Q: The target is the DUF5675 domain-containing protein from Segatella hominis.

Target sequence: MEINLYRQIGTPWGLMGTILVEGILVYRTLEHPTHHLPAGEYKVEIMFNKNYRKKWMESPIDKELINVPMIRKKGARSIKTASRIPFFMPGNGAFTLKHGSIIIGKAGPAGLLLHTLDCYLDLYKVLEGAIGKGEEIRLIIQDIEQNEIPLSSVYLF

Starting minibinder: SLEDLSPEELVLLAYVVASPEGKKDGKPVIPSKEALEEAIKLIRKALKNDPGASDEDIENMVNEIRDAYEEQ

Structure prediction before any mutation:
């Protein structure tokens, strides 16, 4: 399975992009503006995340919020500290971005994402299905050459 | 006036209001709780009439913003 992330617009409040899953599923993405993964090839594995699970332990237990699609360098032997491994996650805005993690959803104003939990759950089912077939999941992150976005187009007032 | 701003302009203004204005000891200055609540009001206004934003979407977003502030 191949997932392509196309980064389209960088702002001080978020790195906006589009993700394609086998060219079938299309979502908008938001990443940390300065602490995001380098462009390149990664593998995606659904794994238990101790720190992310702690956040949800007071809520009803959903497997998709206990196990998350973690993003690892291709050929990585061991995981760095678990608290720093990026993953696909639900989330709605620039104030909530985790280092290296990728929020998916539908487009909202100025890089806010809407319906992110629904989109995340859809992605999770597709990834889980591919893993169940014994497929490897590749993530290819590409910087689309968007030259500097003028601050005047952002209206910082 | 705020009534003349587009949803996109309102969200961008919220980011400015809540943005830290410099660094202290090499770390970003955390916005005041009052600045955060002002930013939340702007975001609610931006999404109030958005047909793609349910009341649940808006409330989830507000809760995530407040939770992120409490974690700092």
């Amino acid at each position: 399975m191949e997932i392509n992330l196309y980064r389209q617009i960088g702002t001080p409040w978020g790195l906006m992009g589009t993700i394609l899953v086998e060219g079938i599923l299309v979502y908008r993405t938001l990443e940390h503006p300065t602490h995001h993964l380098p462009a390149g090839e990664y593998k995606v594995e659904i794994m238990f995340n101790k720190n992310y699970r702690k956040k949800w332990m007071e809520s009803p237990i959903d497997k998709e919020l206990i196990n998350v699609p973690m993003i690892r360098k291709k050929g990585a032997r061991s995981i760095k500290t678990a608290s720093r491994i990026p993953f696909f996650m639900p989330g709605n805005g620039a104030f909530t971005l985790k280092h290296g993690s990728i929020i998916i959803g539908k487009a909202g104003p100025a890089g806010l994402l809407l319906h992110t939990l629904d989109c995340y759950l859809d992605l999770y089912k597709v990834l889980e299905g591919a893993i169940g077939k014994g497929e490897e999941i590749r993530l290819i992150i590409q910087d689309i050459e968007q030259n500097e976005i003028p601050l005047s187009s952002v209206y910082l007032f | 006036s705020l009534e003349d701003l587009s949803p996109e302009e309102l969200v961008l203004l919220a980011y400015v209001v809540a943005s830290p204005e410099g660094k202290k000891d090499g770390k970003p200055v955390i916005p005041s709780k009052e600045a955060l609540e002002e930013a939340i009001k702007l975001i609610r206004k931006a999404l109030k009439n958005d047909p793609g934003a349910s009341d649940e979407d808006i409330e989830n977003m507000v809760n995530e913003i407040r939770d992120a502030y409490e974690e700092q």

A: Every structure here is a model, so each effect on binding is a prediction rather than a measurement.

Q: What does E8M/Y15V do to the starting design?

A: It ranks lower, and the start remains the reference. In the binder's first helix, E8 rests against target A110, while Y15 lies against target W13, A94 and F95 and hydrogen-bonds to the A110 backbone. The mutant has no reliable modelled placement. Valine is probably too short to replace the ring, though the two mutations are not separated here.

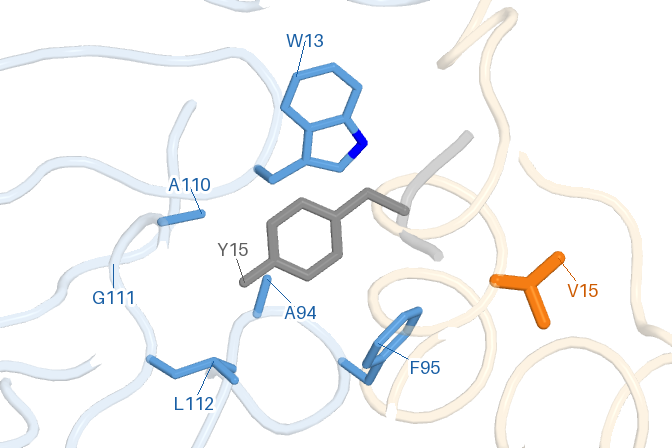
Y15V near target W13, A94, F95 and A110, with the old side chain gray, the new one orange and target residues blue. Throughout, dashed lines are the polar contacts of just the one model drawn; the description keeps to bonds found in a majority of the models.

Q: How about D50F/E64M?

A: Predicted binding is weaker, and the way this mutant docks is uncertain. Binder D50, in a loop, only grazes target P109. E64, in the third helix, sits against target G91 and N92 and hydrogen-bonds to N92, including its backbone. Methionine cannot reproduce those bonds, a plausible cost that may hide any effect of F50.

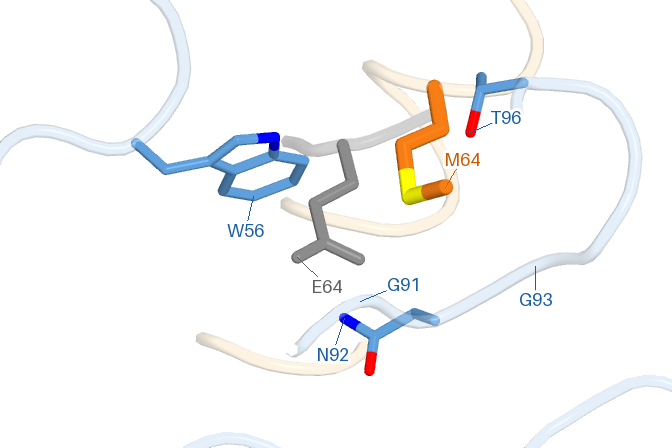
E64M beside target G91, N92, G93 and T96.

Q: And D50Y/E56R?

A: This mutant ranks higher and becomes the reference. Y50 covers target G108, P109 and L114, a largely nonpolar patch that should suit a ring better than a carboxylate. In the third helix, R56 forms a salt bridge with target D118, where E56 had no lasting contact. Binder D57 also gains target L114, and E64 takes over target T96 from A68, while E71 loses its salt bridge to target K98. Either mutation could contribute.

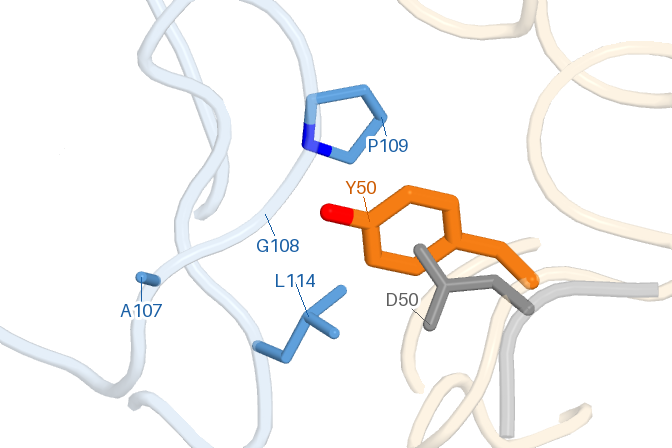
D50Y beside target G108, P109 and L114.

Q: What happens with Y50P/N60S?

A: Predicted affinity is far lower, so the reference stays. Proline removes the ring lying over target G108, P109 and L114 and constrains the loop's backbone. Serine shortens binder N60, which leans on target W56 from the third helix. No trustworthy complex emerges, so blaming the lost ring is only an inference.

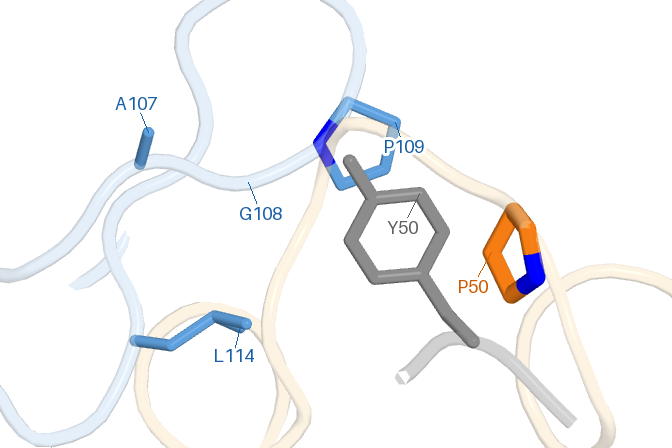
Y50P near target G108, P109 and L114.

Q: How does K33E/N60S fare?

A: It ranks higher, and both mutations join the reference. S60 trades the asparagine's contact with target W56 for a hydrogen bond to target N92. Binder position 33, in the second helix, stays clear of the target as either lysine or glutamate. The new bond may explain the gain, although the charge reversal could act indirectly. This also points to Y50P as the earlier problem.

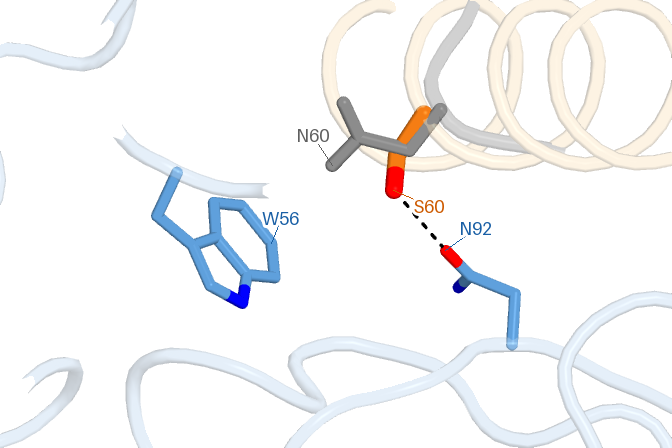
N60S with target W56 and N92.

Q: What about K23M?

A: Predicted binding is much stronger, and this is the new reference. K23, in the loop after the first helix, has no persistent partner, whereas M23 nestles against target W13, H32 and P33. A flexible, uncharged side chain can plausibly settle among these rings without the cost of burying a charge. More of the loop engages too: the G26 backbone hydrogen-bonds to target H32, and binder P28 and I30 meet target F95.

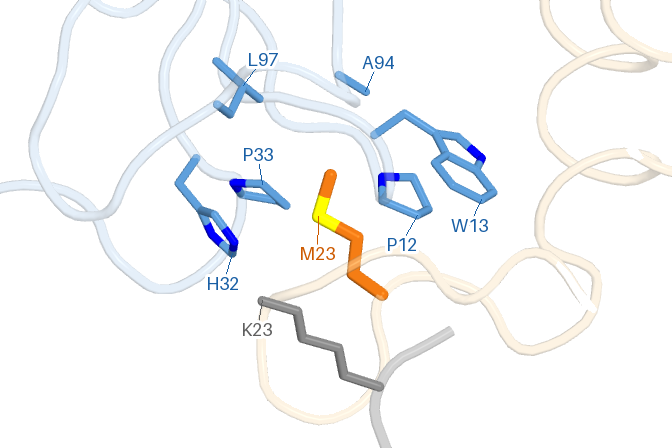
K23M among target W13, H32 and P33.

Q: Does M23L/R56N change anything?

A: The ranking is about level, so M23 and R56 stay. L23 keeps target W13, H32 and P33 and adds F95, suggesting that another sizeable hydrophobic residue can serve here. In the reference, R56 now only brushes target L117 and D118, so N56 gives up little by losing touch with them.

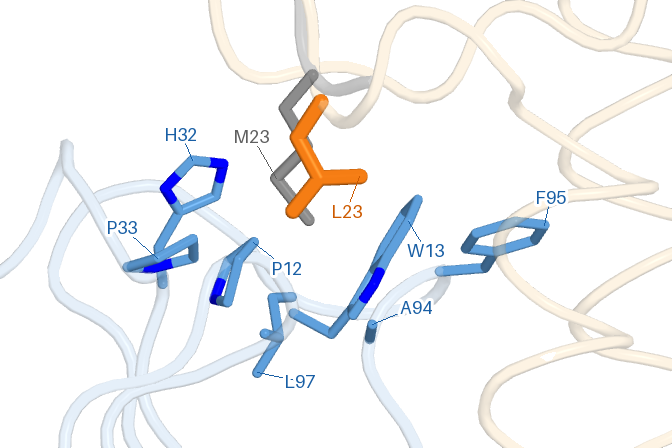
M23L among target W13, H32, P33 and F95.

Q: What comes of G26T/E64N?

A: Predicted affinity is lower. T26 touches target H99, but the glycine's backbone bond to target H32 is gone. The shorter N64 still hydrogen-bonds to target N92 and touches T96, yet loses G91 and the glutamate's bonds to the N92 and G93 backbone. Either loss could matter, and a new contact between binder M23 and target L97 does not make up for them.

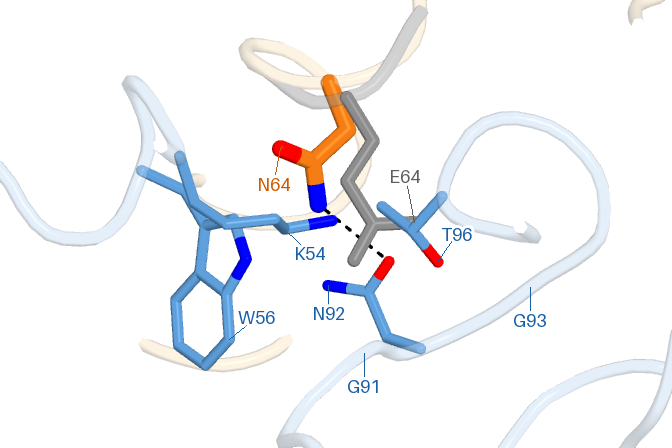
E64N beside target G91, N92, G93 and T96.

Q: And G26P/A53V?

A: That one ranks far lower. P26 loses the backbone bond to target H32, and V53, in the loop before the third helix, loses the alanine's contact with target L114. Proline restricts the backbone and valine adds branched bulk, so either may distort a loop that fits with a small residue.

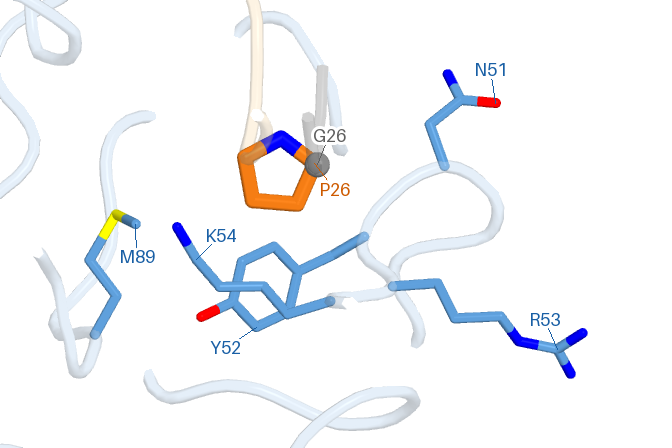
G26P near target N51, Y52, R53 and K54.

Q: What is the effect of Y15F?

A: Predicted binding is essentially unchanged, and Y15 is kept. F15 still lies against target W13 and F95, exchanging A94 for L112, while binder M23 picks up target L97. In this reference the tyrosine no longer shows its hydrogen bond to target A110, so the ring seems to matter more than the hydroxyl.

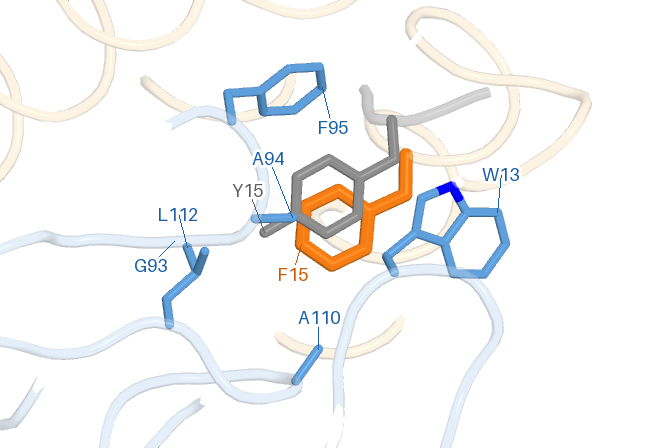
Y15F among target W13, A94, F95 and L112.

Q: How about E3D?

A: It ranks about the same and is not adopted. Neither acidic residue engages the target from this spot near the binder's N-terminus. Binder M61 gains a contact with target G93, without evident benefit.

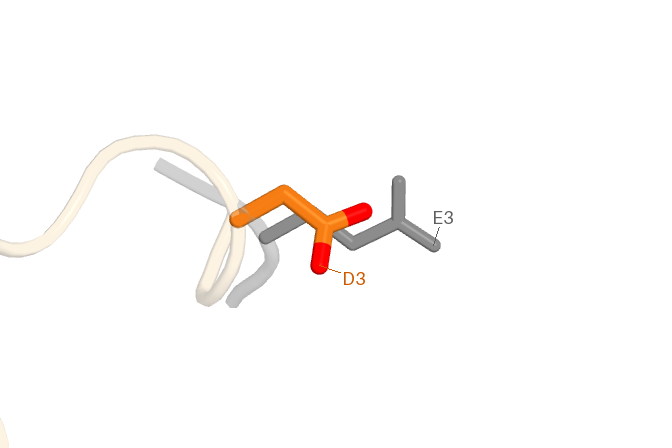
E3D, with no target residue close enough to be drawn.

Q: What does E8L do?

A: Predicted affinity holds steady, so E8 stays. The glutamate touches target P109 and A110, while leucine keeps only A110, and binder M23 again reaches target L97. The negative charge appears dispensable here, but a hydrophobic replacement brings no advantage.

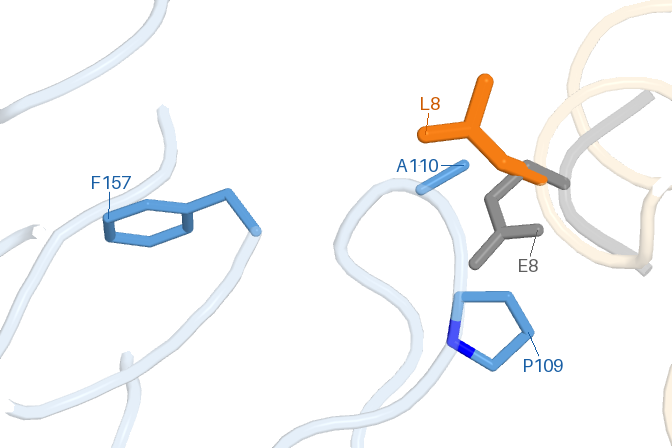
E8L beside target P109 and A110.

Q: And when it is paired, as E8L/Y50I?

A: The pair ranks lower. L8 again touches just target A110, and since that mutation alone is neutral, Y50I is the likely cause. Isoleucine retains target P109 but loses G108 and L114. Being hydrophobic is apparently not enough at this position, where the broad tyrosine ring spans more of the patch.

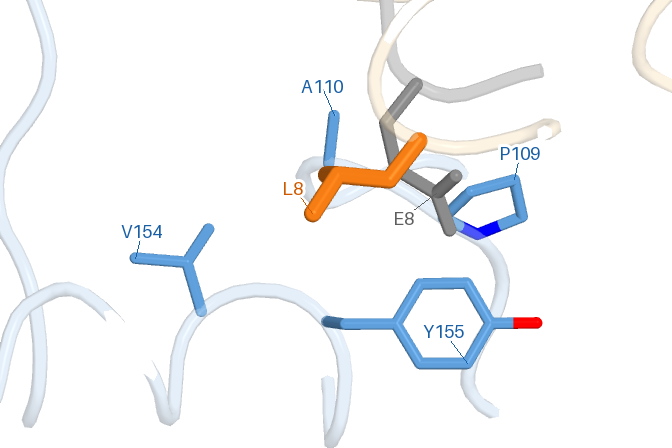
E8L near target P109, A110, V154 and Y155.

Q: Where does M23A/A68I land?

A: Far lower in the ranking. A23 no longer reaches target W13, H32 and P33, and the loop's other contacts go too: G26 with target H32, and P28 and I30 with target F95. In the third helix, I68 touches F95 just as alanine does. Binder L12, Y15 and E64 gain contacts with target W13, A110 and T96, respectively, without compensating. The loop has probably lost its anchor, though I68 may share the blame.

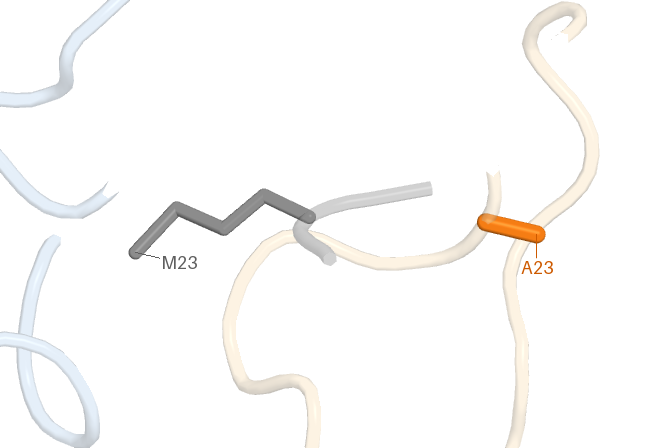
M23A, with no target residue near enough to appear.

Q: What about Y50D/E64K?

A: Predicted binding is much weaker, with no dependable docking arrangement. D50 takes the ring off target G108, P109 and L114. K64 puts a positive charge where glutamate hydrogen-bonds to the backbone of target N92 and G93, and lysine's side chain cannot accept such bonds. Both mutations are plausible causes.

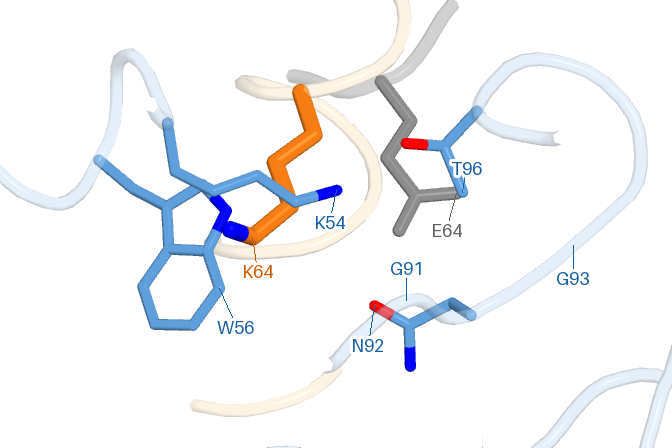
E64K near target G91, N92, G93 and T96.

Q: How does P7W/V11Y compare?

A: It ranks far below the reference. In the first helix, P7 rests on target P109, and V11 fits against target P109, A110 and L112. Two large aromatics may crowd this close approach, but the mutant's position is too uncertain to show a clash.

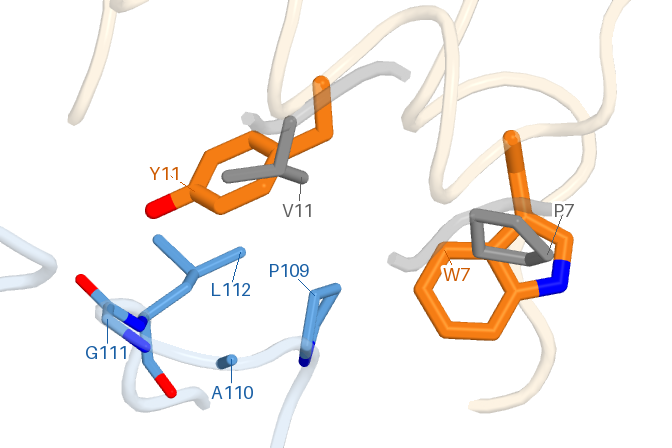
P7W/V11Y beside target P109, A110 and L112.

Q: And E8V?

A: There is no real change in predicted affinity, and the reference stands. Valine keeps target P109 and lets go of A110, the reverse of leucine. This tolerance also suggests that Y15V drove the drop with E8M/Y15V, although methionine is never tried alone.

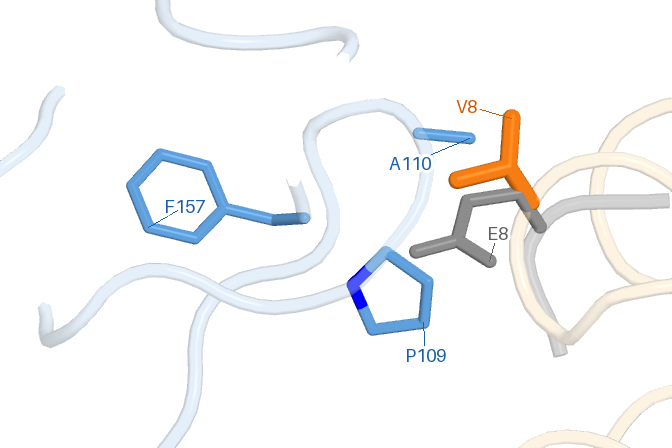
E8V beside target P109 and A110.

Q: What happens with Y15H/R56I?

A: Predicted affinity falls a long way. H15 keeps target W13 but loses A94 and F95, and binder L12 shifts from target A110 to W13. I56 gives up only the arginine's faint contacts with target L117 and D118. Since R56N is tolerated alongside M23L, the smaller, more polar ring at position 15 is the likelier cause.

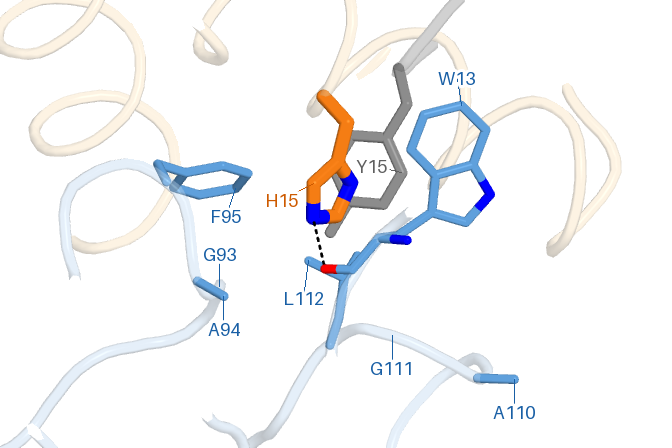
Y15H among target W13, A94 and F95.

Q: What does S60D/D67E give?

A: It ranks about even, so neither mutation is kept. D60 replaces the serine's hydrogen bond to target N92 with glancing contacts to target K55 and N92. Farther along the third helix, E67 skims K55, which D67 does not reach. The serine's bond may be dispensable, or acids near the lysine may offset its loss.

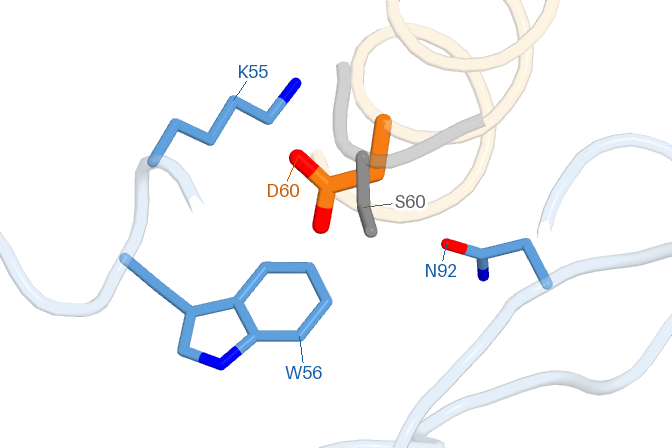
S60D near target K55, W56 and N92.

Q: Which design is best overall?

A: The one carrying K23M/K33E/D50Y/E56R/N60S. It ranks far higher than the start, and its interface is predicted with confidence.

Final sequence: SLEDLSPEELVLLAYVVASPEGMKDGKPVIPSEEALEEAIKLIRKALKNYPGASDRDIESMVNEIRDAYEEQ

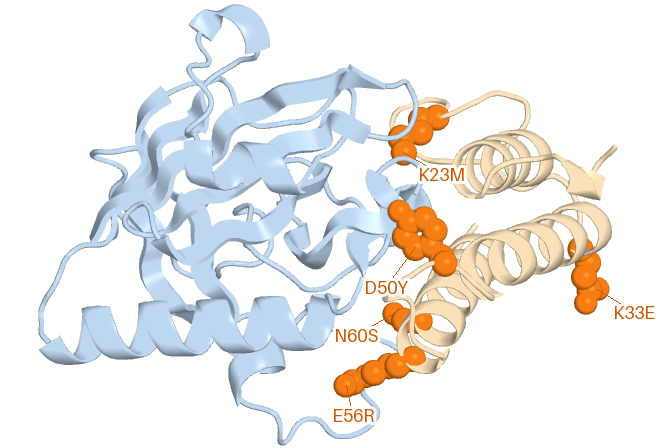
The final complex, with the target pale blue, the binder pale orange and the side chains that differ from the start as orange spheres.

Q: What does this target want from a binder?

A: The predictions favor nonpolar cover for its exposed rings and hydrophobic patches. Binder position 23 needs a sizeable hydrophobic side chain, methionine or leucine, against target W13, H32 and P33, which appears to bring P28 and I30 onto target F95. Position 15 does best with tyrosine or phenylalanine against target W13 and F95, and position 50 with tyrosine across target G108, P109 and L114.

On the polar side, they favor glutamate at binder position 64, reaching the backbone of target N92 and G93, with serine nearby at 60 or aspartate as a possible alternative. Positions 3 and 8 tolerate the substitutions tried alone, and arginine at 56 looks optional.

The predictions argue against shrinking the side chains at 15, 23 or 50, replacing E64, enlarging P7 and V11, or giving up the small loop residues G26 and A53. Most of these warnings come from paired mutations, so they are less certain for any single position.